# A minibinder against an arginine-rich face of a Tautonia sigma 54 modulation protein

One arginine stands out at this site: it sits on a strand, just ahead of a stretch of glycines and valines, with more arginines close by in the sheet. The target is the sigma 54 modulation protein / S30EA ribosomal protein from Tautonia, possibly just one domain of it, and the binder is a helical minibinder of 93 residues.

Target sequence: MRVVVRGVGVVVDRAIREHAGRRVGSALGRFGPRLGRVTLRLSIDGGSAVPGVRCGVTLGMPDGSVGVEDSGDEAFEAISRAVDRAGRALGREVDRRRAAI

Starting binder: SLIKNMKKLITAIKAAEAAGKVSKEERNELVELVFELIPELAEVGKMSKKERKVQAELLEVLIELLEANIEDEDDKDQIADYKSDLEFAKKAL

This is the structural model for those sequences.
């Protein structure tokens, strides 16, 4: 499982990369054998007077991908929320595949 | 300086593309390098006009590289990842 962090208009420093790695490990680690690349894409959430951060997550699998997105007041929160949502979405996808034998 | 180095990189990428000598592996490395450089610009609300202009130039080059990667790739999962990066870059531009 490989974690990649991209950003535009948002600083992506060592602290952000370490936080992303820890959250991905915590929320997605149980799916590790199924995941190749996990890409996080950080941008400014331009829909408010006080700008926040948007985080898109793409989960790469051999037979497809799962994409989700969330936001927060800043990068750490946006990552946490998006990765947790990705874990739930992947859990549903895994359960669906088991049911469709 | 940071901006000066970014402009040098933009010029070098454009020259290499024009020469037709950028391998698939080299193009992927350039995509990753440009993605690494973009967040080094100032945070939102602190970016100068010059920094915003360089960011746009980096995004334009990134879009060109990603479009070439998509055209040159057969793996559906890799294409989907490139397309996600492409949409991200276009939205930021």
């Amino acid at each position: 499982m490989r974690v990649v962090v991209r950003g535009v208009g948002v600083v992506v420093d060592r602290a952000i990369r370490e936080h992303a790695g820890r959250r991905v490990g915590s929320a997605l680690g149980r799916f590790g054998p199924r995941l190749g690349r996990v890409t996080l894409r950080l941008s400014i959430d331009g829909g408010s007077a006080v700008p926040g951060v948007r985080c898109g997550v793409t989960l790469g699998m051999p037979d497809g991908s799962v994409g989700v997105e969330d936001s927060g007041d800043e990068a750490f929160e946006a990552i946490s929320r998006a990765v947790d949502r990705a874990g739930r979405a992947l859990g549903r996808e895994v359960d669906r595949r088991r049911a469709a034998i | 300086s940071l901006i000066k180095n970014m402009k040098k990189l933009i010029t070098a990428i454009k020259a290499a593309e024009a020469a037709g000598k950028v391998s698939k592996e080299e193009r992927n490395e350039l995509v990753e390098l440009v993605f690494e450089l973009i967040p080094e610009l100032a945070e939102v609300g602190k970016m100068s006009k010059k920094e915003r202009k360089v960011q746009a130039e980096l995004l334009e080059v990134l879009i060109e590289l990603l479009e070439a990667n998509i055209e040159d790739e057969d793996d559906k999962d890799q294409i989907a990842d490139y397309k996600s990066d492409l949409e991200f870059a276009k939205k930021a531009l």

All structures and outcomes here are computed, and none has been checked by experiment.

The arginine is the target's R6. The binder starts with E32 and F35 of helix 2, and D85 and F88 of helix 4, gathered around it. Each mutant is made from, and compared with, the best design so far, called the template. Mutations are always in the binder.

## D77→S

D77, on helix 4, only grazes the target's M61, P62, D63 and G64. With D77→S in place, the binder is predicted to outbind the starting design, and this mutant becomes the template. The serine hydrogen-bonds to the backbone of M61 and G64. A small hydroxyl probably suits this exposed backbone better than a carboxylate, which may also be repelled by D63.

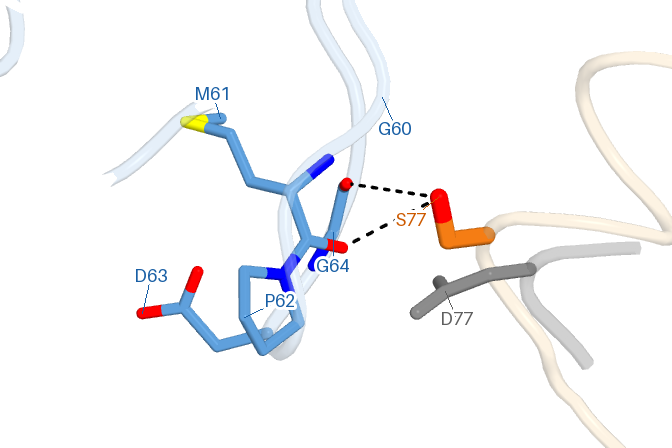
D77→S beside target residues G60 to G64, with the old side chain gray, the new one orange and the target's residues blue. Each close-up shows one of several predicted models, with close polar atoms joined by dashes; the text follows the consensus of the predictions, so the two can differ.

## A80→R

A80, also on helix 4, makes marginal contact with the target's S65. In the A80→R mutant, modelled binding is about as strong as in the template, which stays as it is. The arginine lies against G64 and hydrogen-bonds to the backbone of M61 and G64. Binder D81 and D85 gain contacts with target R37, but E32 loses its salt bridge there, and S77 and D81 lose their hydrogen bonds to M61 and T39. Gains and losses seem to cancel.

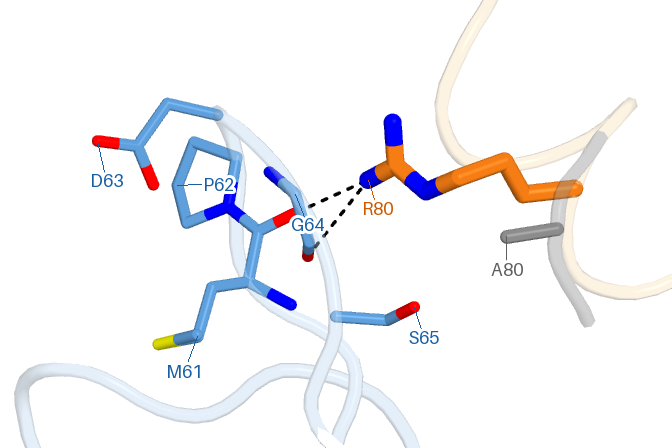
A80→R with target residues M61 to S65.

## D85→A

D85, on helix 4, rests against the target's R6 and forms salt bridges with R6 and R41. D85→A is predicted to destabilize the complex severely and is dropped. The mutant has no reliable docked arrangement from which to read contacts. Most likely the two arginines need a countercharge here, which a methyl group cannot supply.

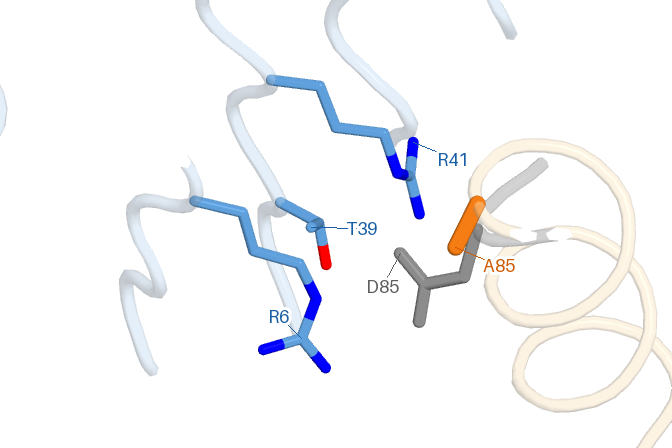
D85→A laid onto the template's pose, with target R6, T39 and R41.

## P39→Y

P39, in helix 2, lies against the target's G7 and V12. What P39→Y does to computed binding is reduce it sharply, so it is rejected. The tyrosine touches R6, G7 and V12 and hydrogen-bonds to the backbone of V5, while binder E32 loses its salt bridge to R37. The ring may be too bulky to fit without disturbing how helix 2 sits.

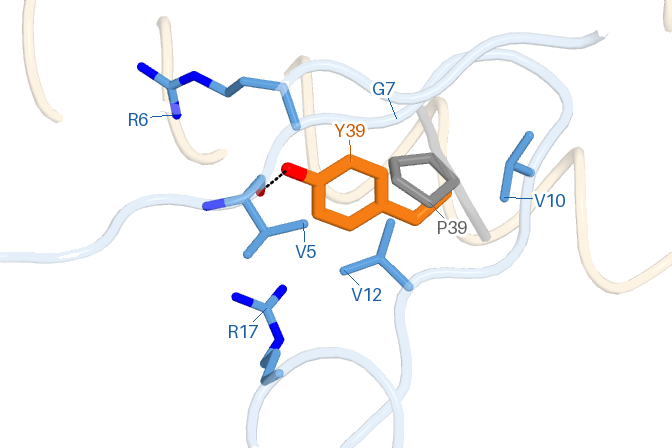
P39→Y among target V5, R6, G7, V10, V12 and R17.

## P39→N

The same proline, in contact with target G7 and V12, now becomes asparagine. The prediction is that P39→N makes binding stronger, and it joins D77→S in the template. N39 keeps the contact with V12 and adds a hydrogen bond to its backbone. Removing a proline may ease the helix, but tyrosine does that too, so the likelier advantage is a compact polar group that reaches the loop without crowding it.

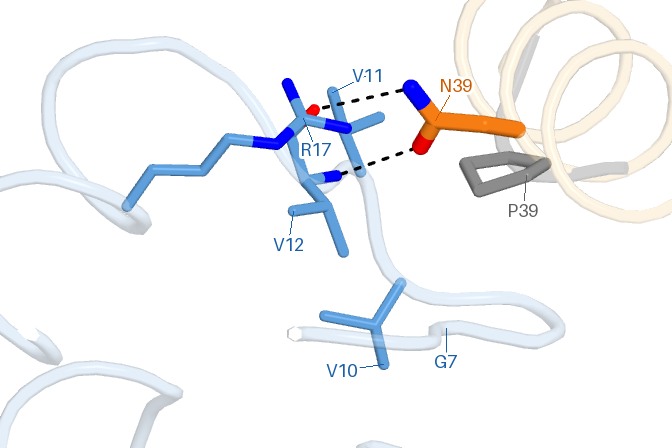
P39→N with target G7, V10, V11, V12 and R17.

## E32→D

E32, on helix 2, forms salt bridges with the target's R6 and R37. With E32→D in place, the binder appears to match the template in predicted binding, and glutamate stays. The shorter acid pairs with R6 alone, which suggests that the bridge to R37 adds little.

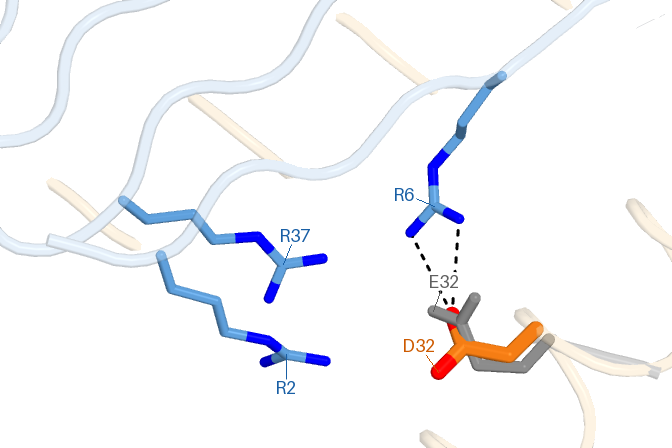
E32→D with target R2, R6 and R37.

## K91→E

K91, on helix 4, has no lasting contact with the target. In the K91→E mutant, predicted binding is about as strong as in the template, so lysine is retained. Glutamate finds no partner either, and the charge reversal is presumably too far from the arginines to matter.

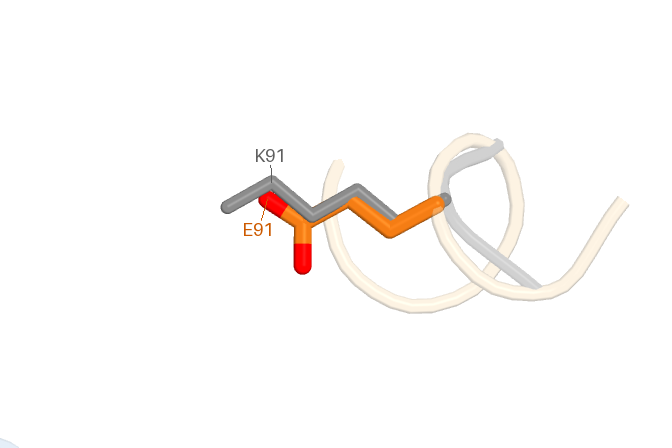
K91→E, with no target residue near enough to be drawn.

## E43→I

E43, on helix 2, leans on V11 in the target's loop. E43→I leaves the modelled complex about as stable as before and is not adopted. Isoleucine touches the same valine. The carbon portion of glutamate may already provide what this contact has to offer.

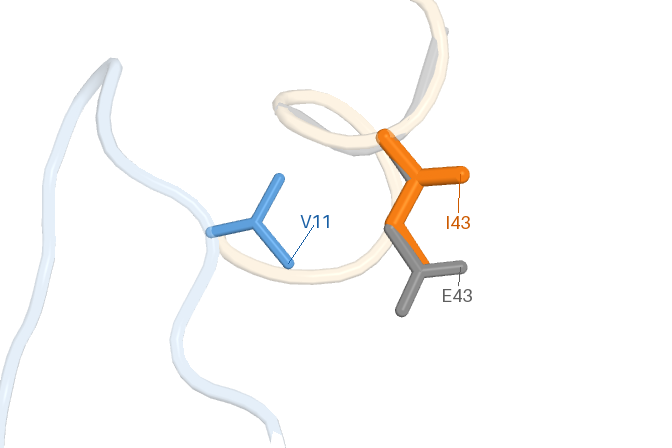
E43→I next to target V11.

## N28→E

N28, on helix 2, does not consistently touch the target. What N28→E does to predicted binding is essentially nothing, and the template is unchanged. The glutamate also stays out of contact, so an added acid apparently brings little without an arginine in reach.

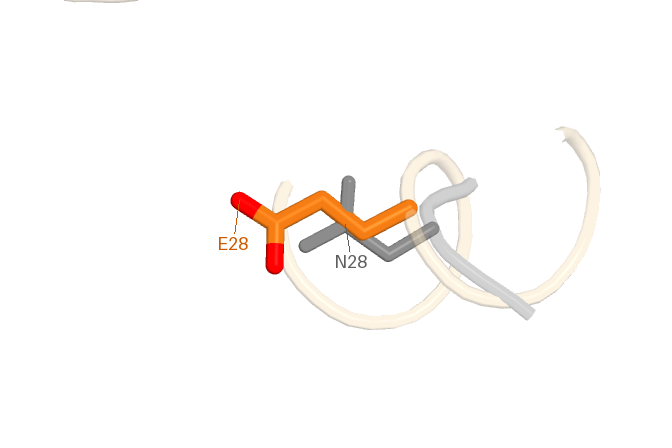
N28→E, with no target residue within drawing range.

## F35→Y

F35, on helix 2, packs against the target's R6. F35→Y is expected to make binding neither stronger nor weaker, so phenylalanine remains. Tyrosine still lies on R6, although the binder's E32 loses its bridge to R37 and F88 its contact with R6. Either ring can plausibly offer the arginine a flat face for stacking and cation–π attraction.

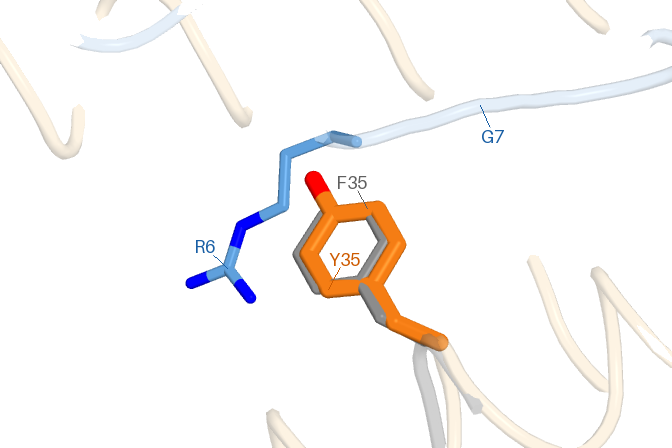
F35→Y with target R6 and G7.

## I38→R

I38, on helix 2, makes a hydrophobic contact with the target's V8. With I38→R in place, the binder is predicted to underperform the template by a wide margin, and the mutation is discarded. The arginine still touches V8 and hydrogen-bonds to the G7 backbone. Binder V44 gains contact with G9, while A42 leaves V11. A positive charge in a nonpolar spot, on an already basic target, probably costs more than the hydrogen bond returns.

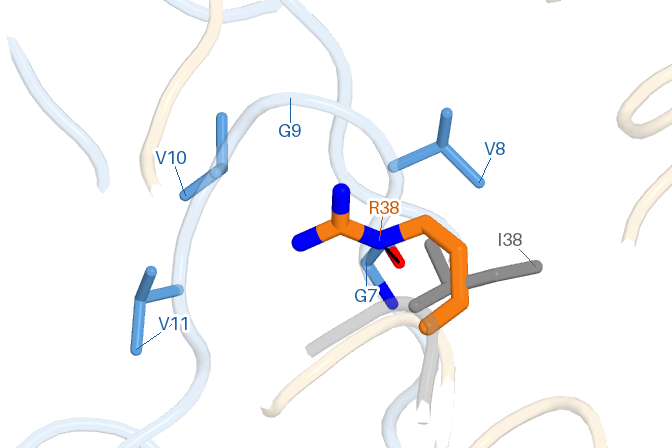
I38→R along target residues G7 to V11.

## Q78→I

Q78, on helix 4, makes no persistent contact with the target. In the Q78→I mutant, computed binding stays level with the template, which keeps its glutamine. Isoleucine does not engage the target either, so the added hydrophobic surface seems to go unused.

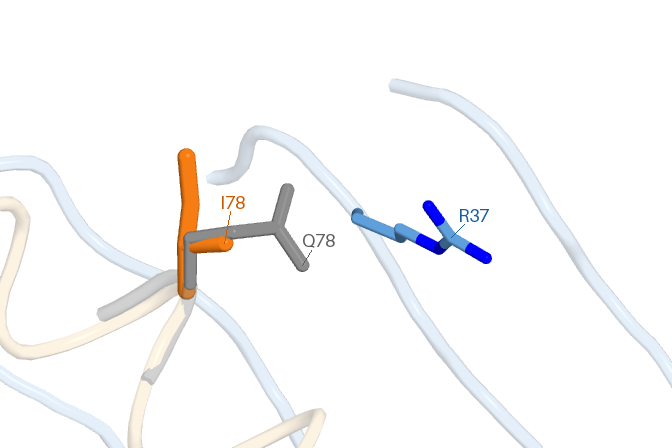
Q78→I near target R37.

## A42→S

A42, on helix 2, nestles against G9 and V11 of the target's loop. A42→S leaves the predicted stability of the complex essentially unchanged and is not carried forward. Serine only brushes V11. It is close to alanine in size, which may count for more here than the contacts themselves.

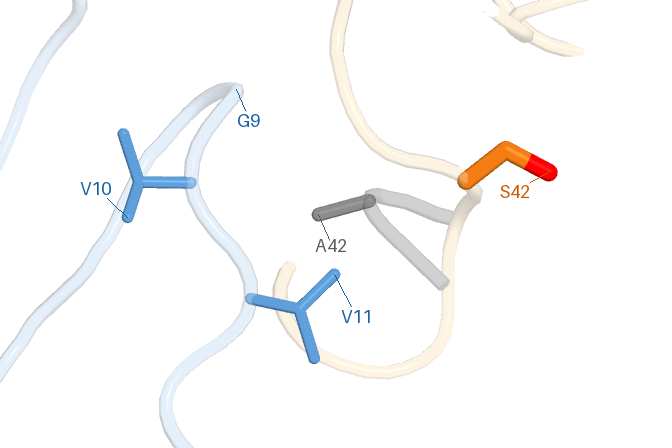
A42→S beside target G9, V10 and V11.

## A42→F

This mutant replaces the same alanine, next to target G9 and V11, with phenylalanine. The predicted effect of A42→F is to reduce binding, so alanine stays. The ring touches V8 as well as G9 and V11, yet the wider contact does not help. Given that serine is tolerated, the likely problem is bulk between helix and loop.

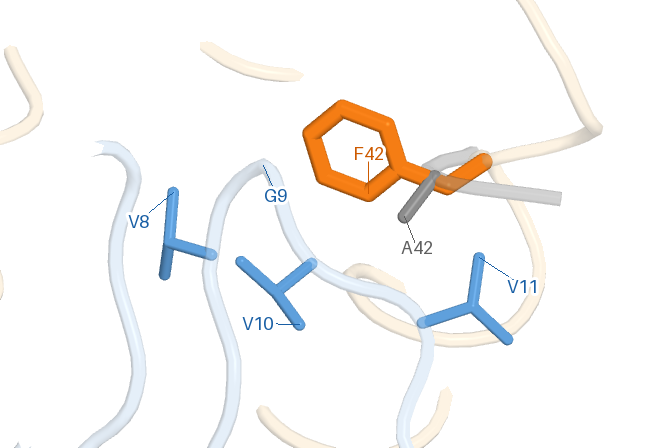
A42→F against target residues V8 to V11.

## Q55→W

In the template, Q55 on helix 3 only skims the target's V8 and G9. Q55→W is expected to make binding weaker and is set aside. Tryptophan packs against V8, but the binder's A42 and E43 both lose V11. The large ring may nudge the target's loop away from helix 2.

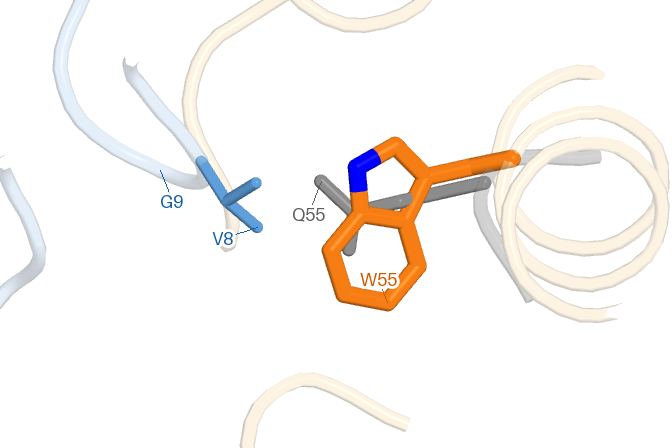
Q55→W with target V8 and G9.

## F35→S

Serine now replaces the helix 2 phenylalanine that lies against target R6. With F35→S in place, the binder falls far below the template in predicted binding, and the mutation is rejected. Serine hydrogen-bonds to R6, but binder F88 loses that arginine, and A42 and E43 lose V11. A hydroxyl seems a poor substitute for a ring that may also help seat the neighbouring contacts.

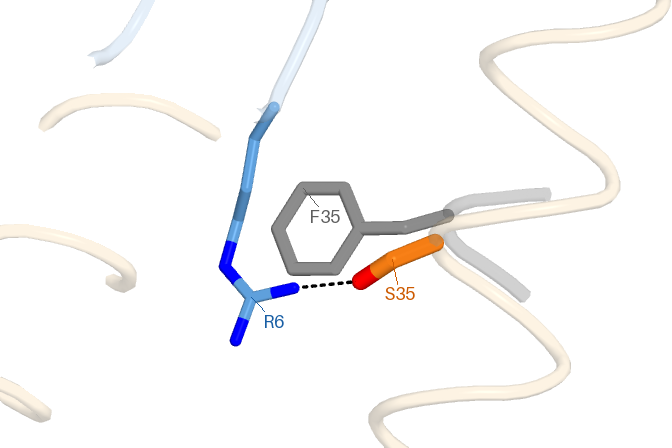
F35→S next to target R6.

## F35→E

F35, with its ring on target R6, is here exchanged for an acid. In the F35→E mutant, predicted binding is much weaker than in the template, so F35 is kept. No dependable binding mode emerges. Although glutamate could in principle pair with arginine, the results for tyrosine, serine and glutamate together suggest that this position needs an aromatic surface.

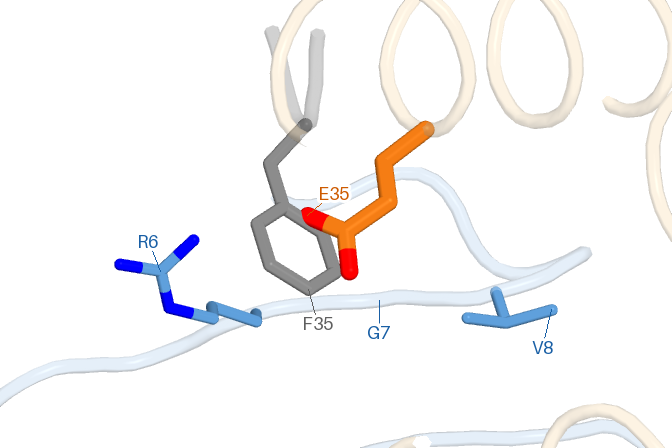
F35→E with target R6, G7 and V8.

## A92→S

A92, near the end of helix 4, touches the target's V8. A92→S leaves the computed complex about equally stable and is not taken up. Serine preserves the V8 contact, so either small side chain appears to serve.

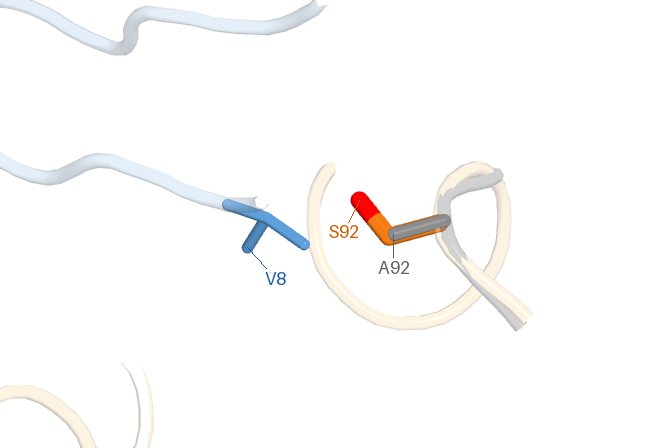
A92→S beside target V8.

## F88→N

F88, on helix 4, spans two target strands, covering R6, G7 and V8 on one and R41, L42 and S43 on the other. What F88→N does to predicted binding is reduce it drastically, and it is discarded. The mutant cannot be placed on the target with confidence. Asparagine is probably too small and polar to cover the patch, where glycine's lack of a side chain leaves room for a ring.

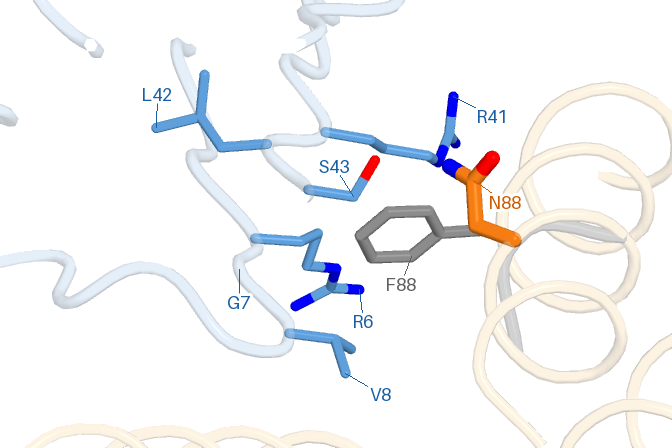
F88→N laid onto the template's pose, with target R6, G7, V8, R41, L42 and S43.

## The resulting design

The best design overall is D77→S + P39→N. It is predicted to bind better than the starting design, and its interface is modelled with confidence.

Final binder: SLIKNMKKLITAIKAAEAAGKVSKEERNELVELVFELINELAEVGKMSKKERKVQAELLEVLIELLEANIEDEDDKSQIADYKSDLEFAKKAL

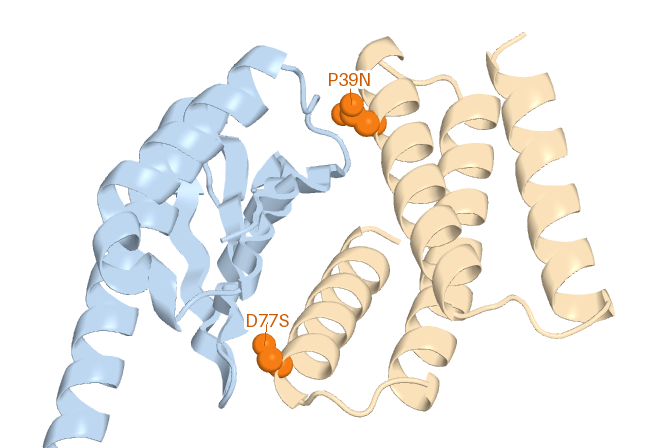
The whole final complex, with the target pale blue, the binder pale orange and the side chains that differ from the start as orange spheres.

## What this target wants

The predictions favor a binder that meets the target's arginines with both rings and acids. That means an aromatic at binder position 35, phenylalanine or tyrosine, against R6; F88 across the two strands; and D85 bridging R6 and R41. At position 32, either acid can pair with R6. Binder D81, which engages R37, T39 and R41, and S84, which hydrogen-bonds to T58, also belong to the modelled interface, but neither has been varied.

Along the target's glycine and valine stretch, the predictions favor hydrophobic I38 against V8 and small residues at 42 and 92. Both predicted gains come from compact polar side chains that reach target backbone: N39 at V12 and S77 at M61.

The models argue against bulky rings at 39, 42 and 55, arginine at 38, and giving up the rings at 35 and 88 or the acid at 85. The mutations tried at 28, 43, 78, 80 and 91 make little predicted difference. A new hydrogen bond or wider contact does not by itself improve predicted binding, and seems to help only when the side chain suits its surroundings and leaves neighbouring contacts intact.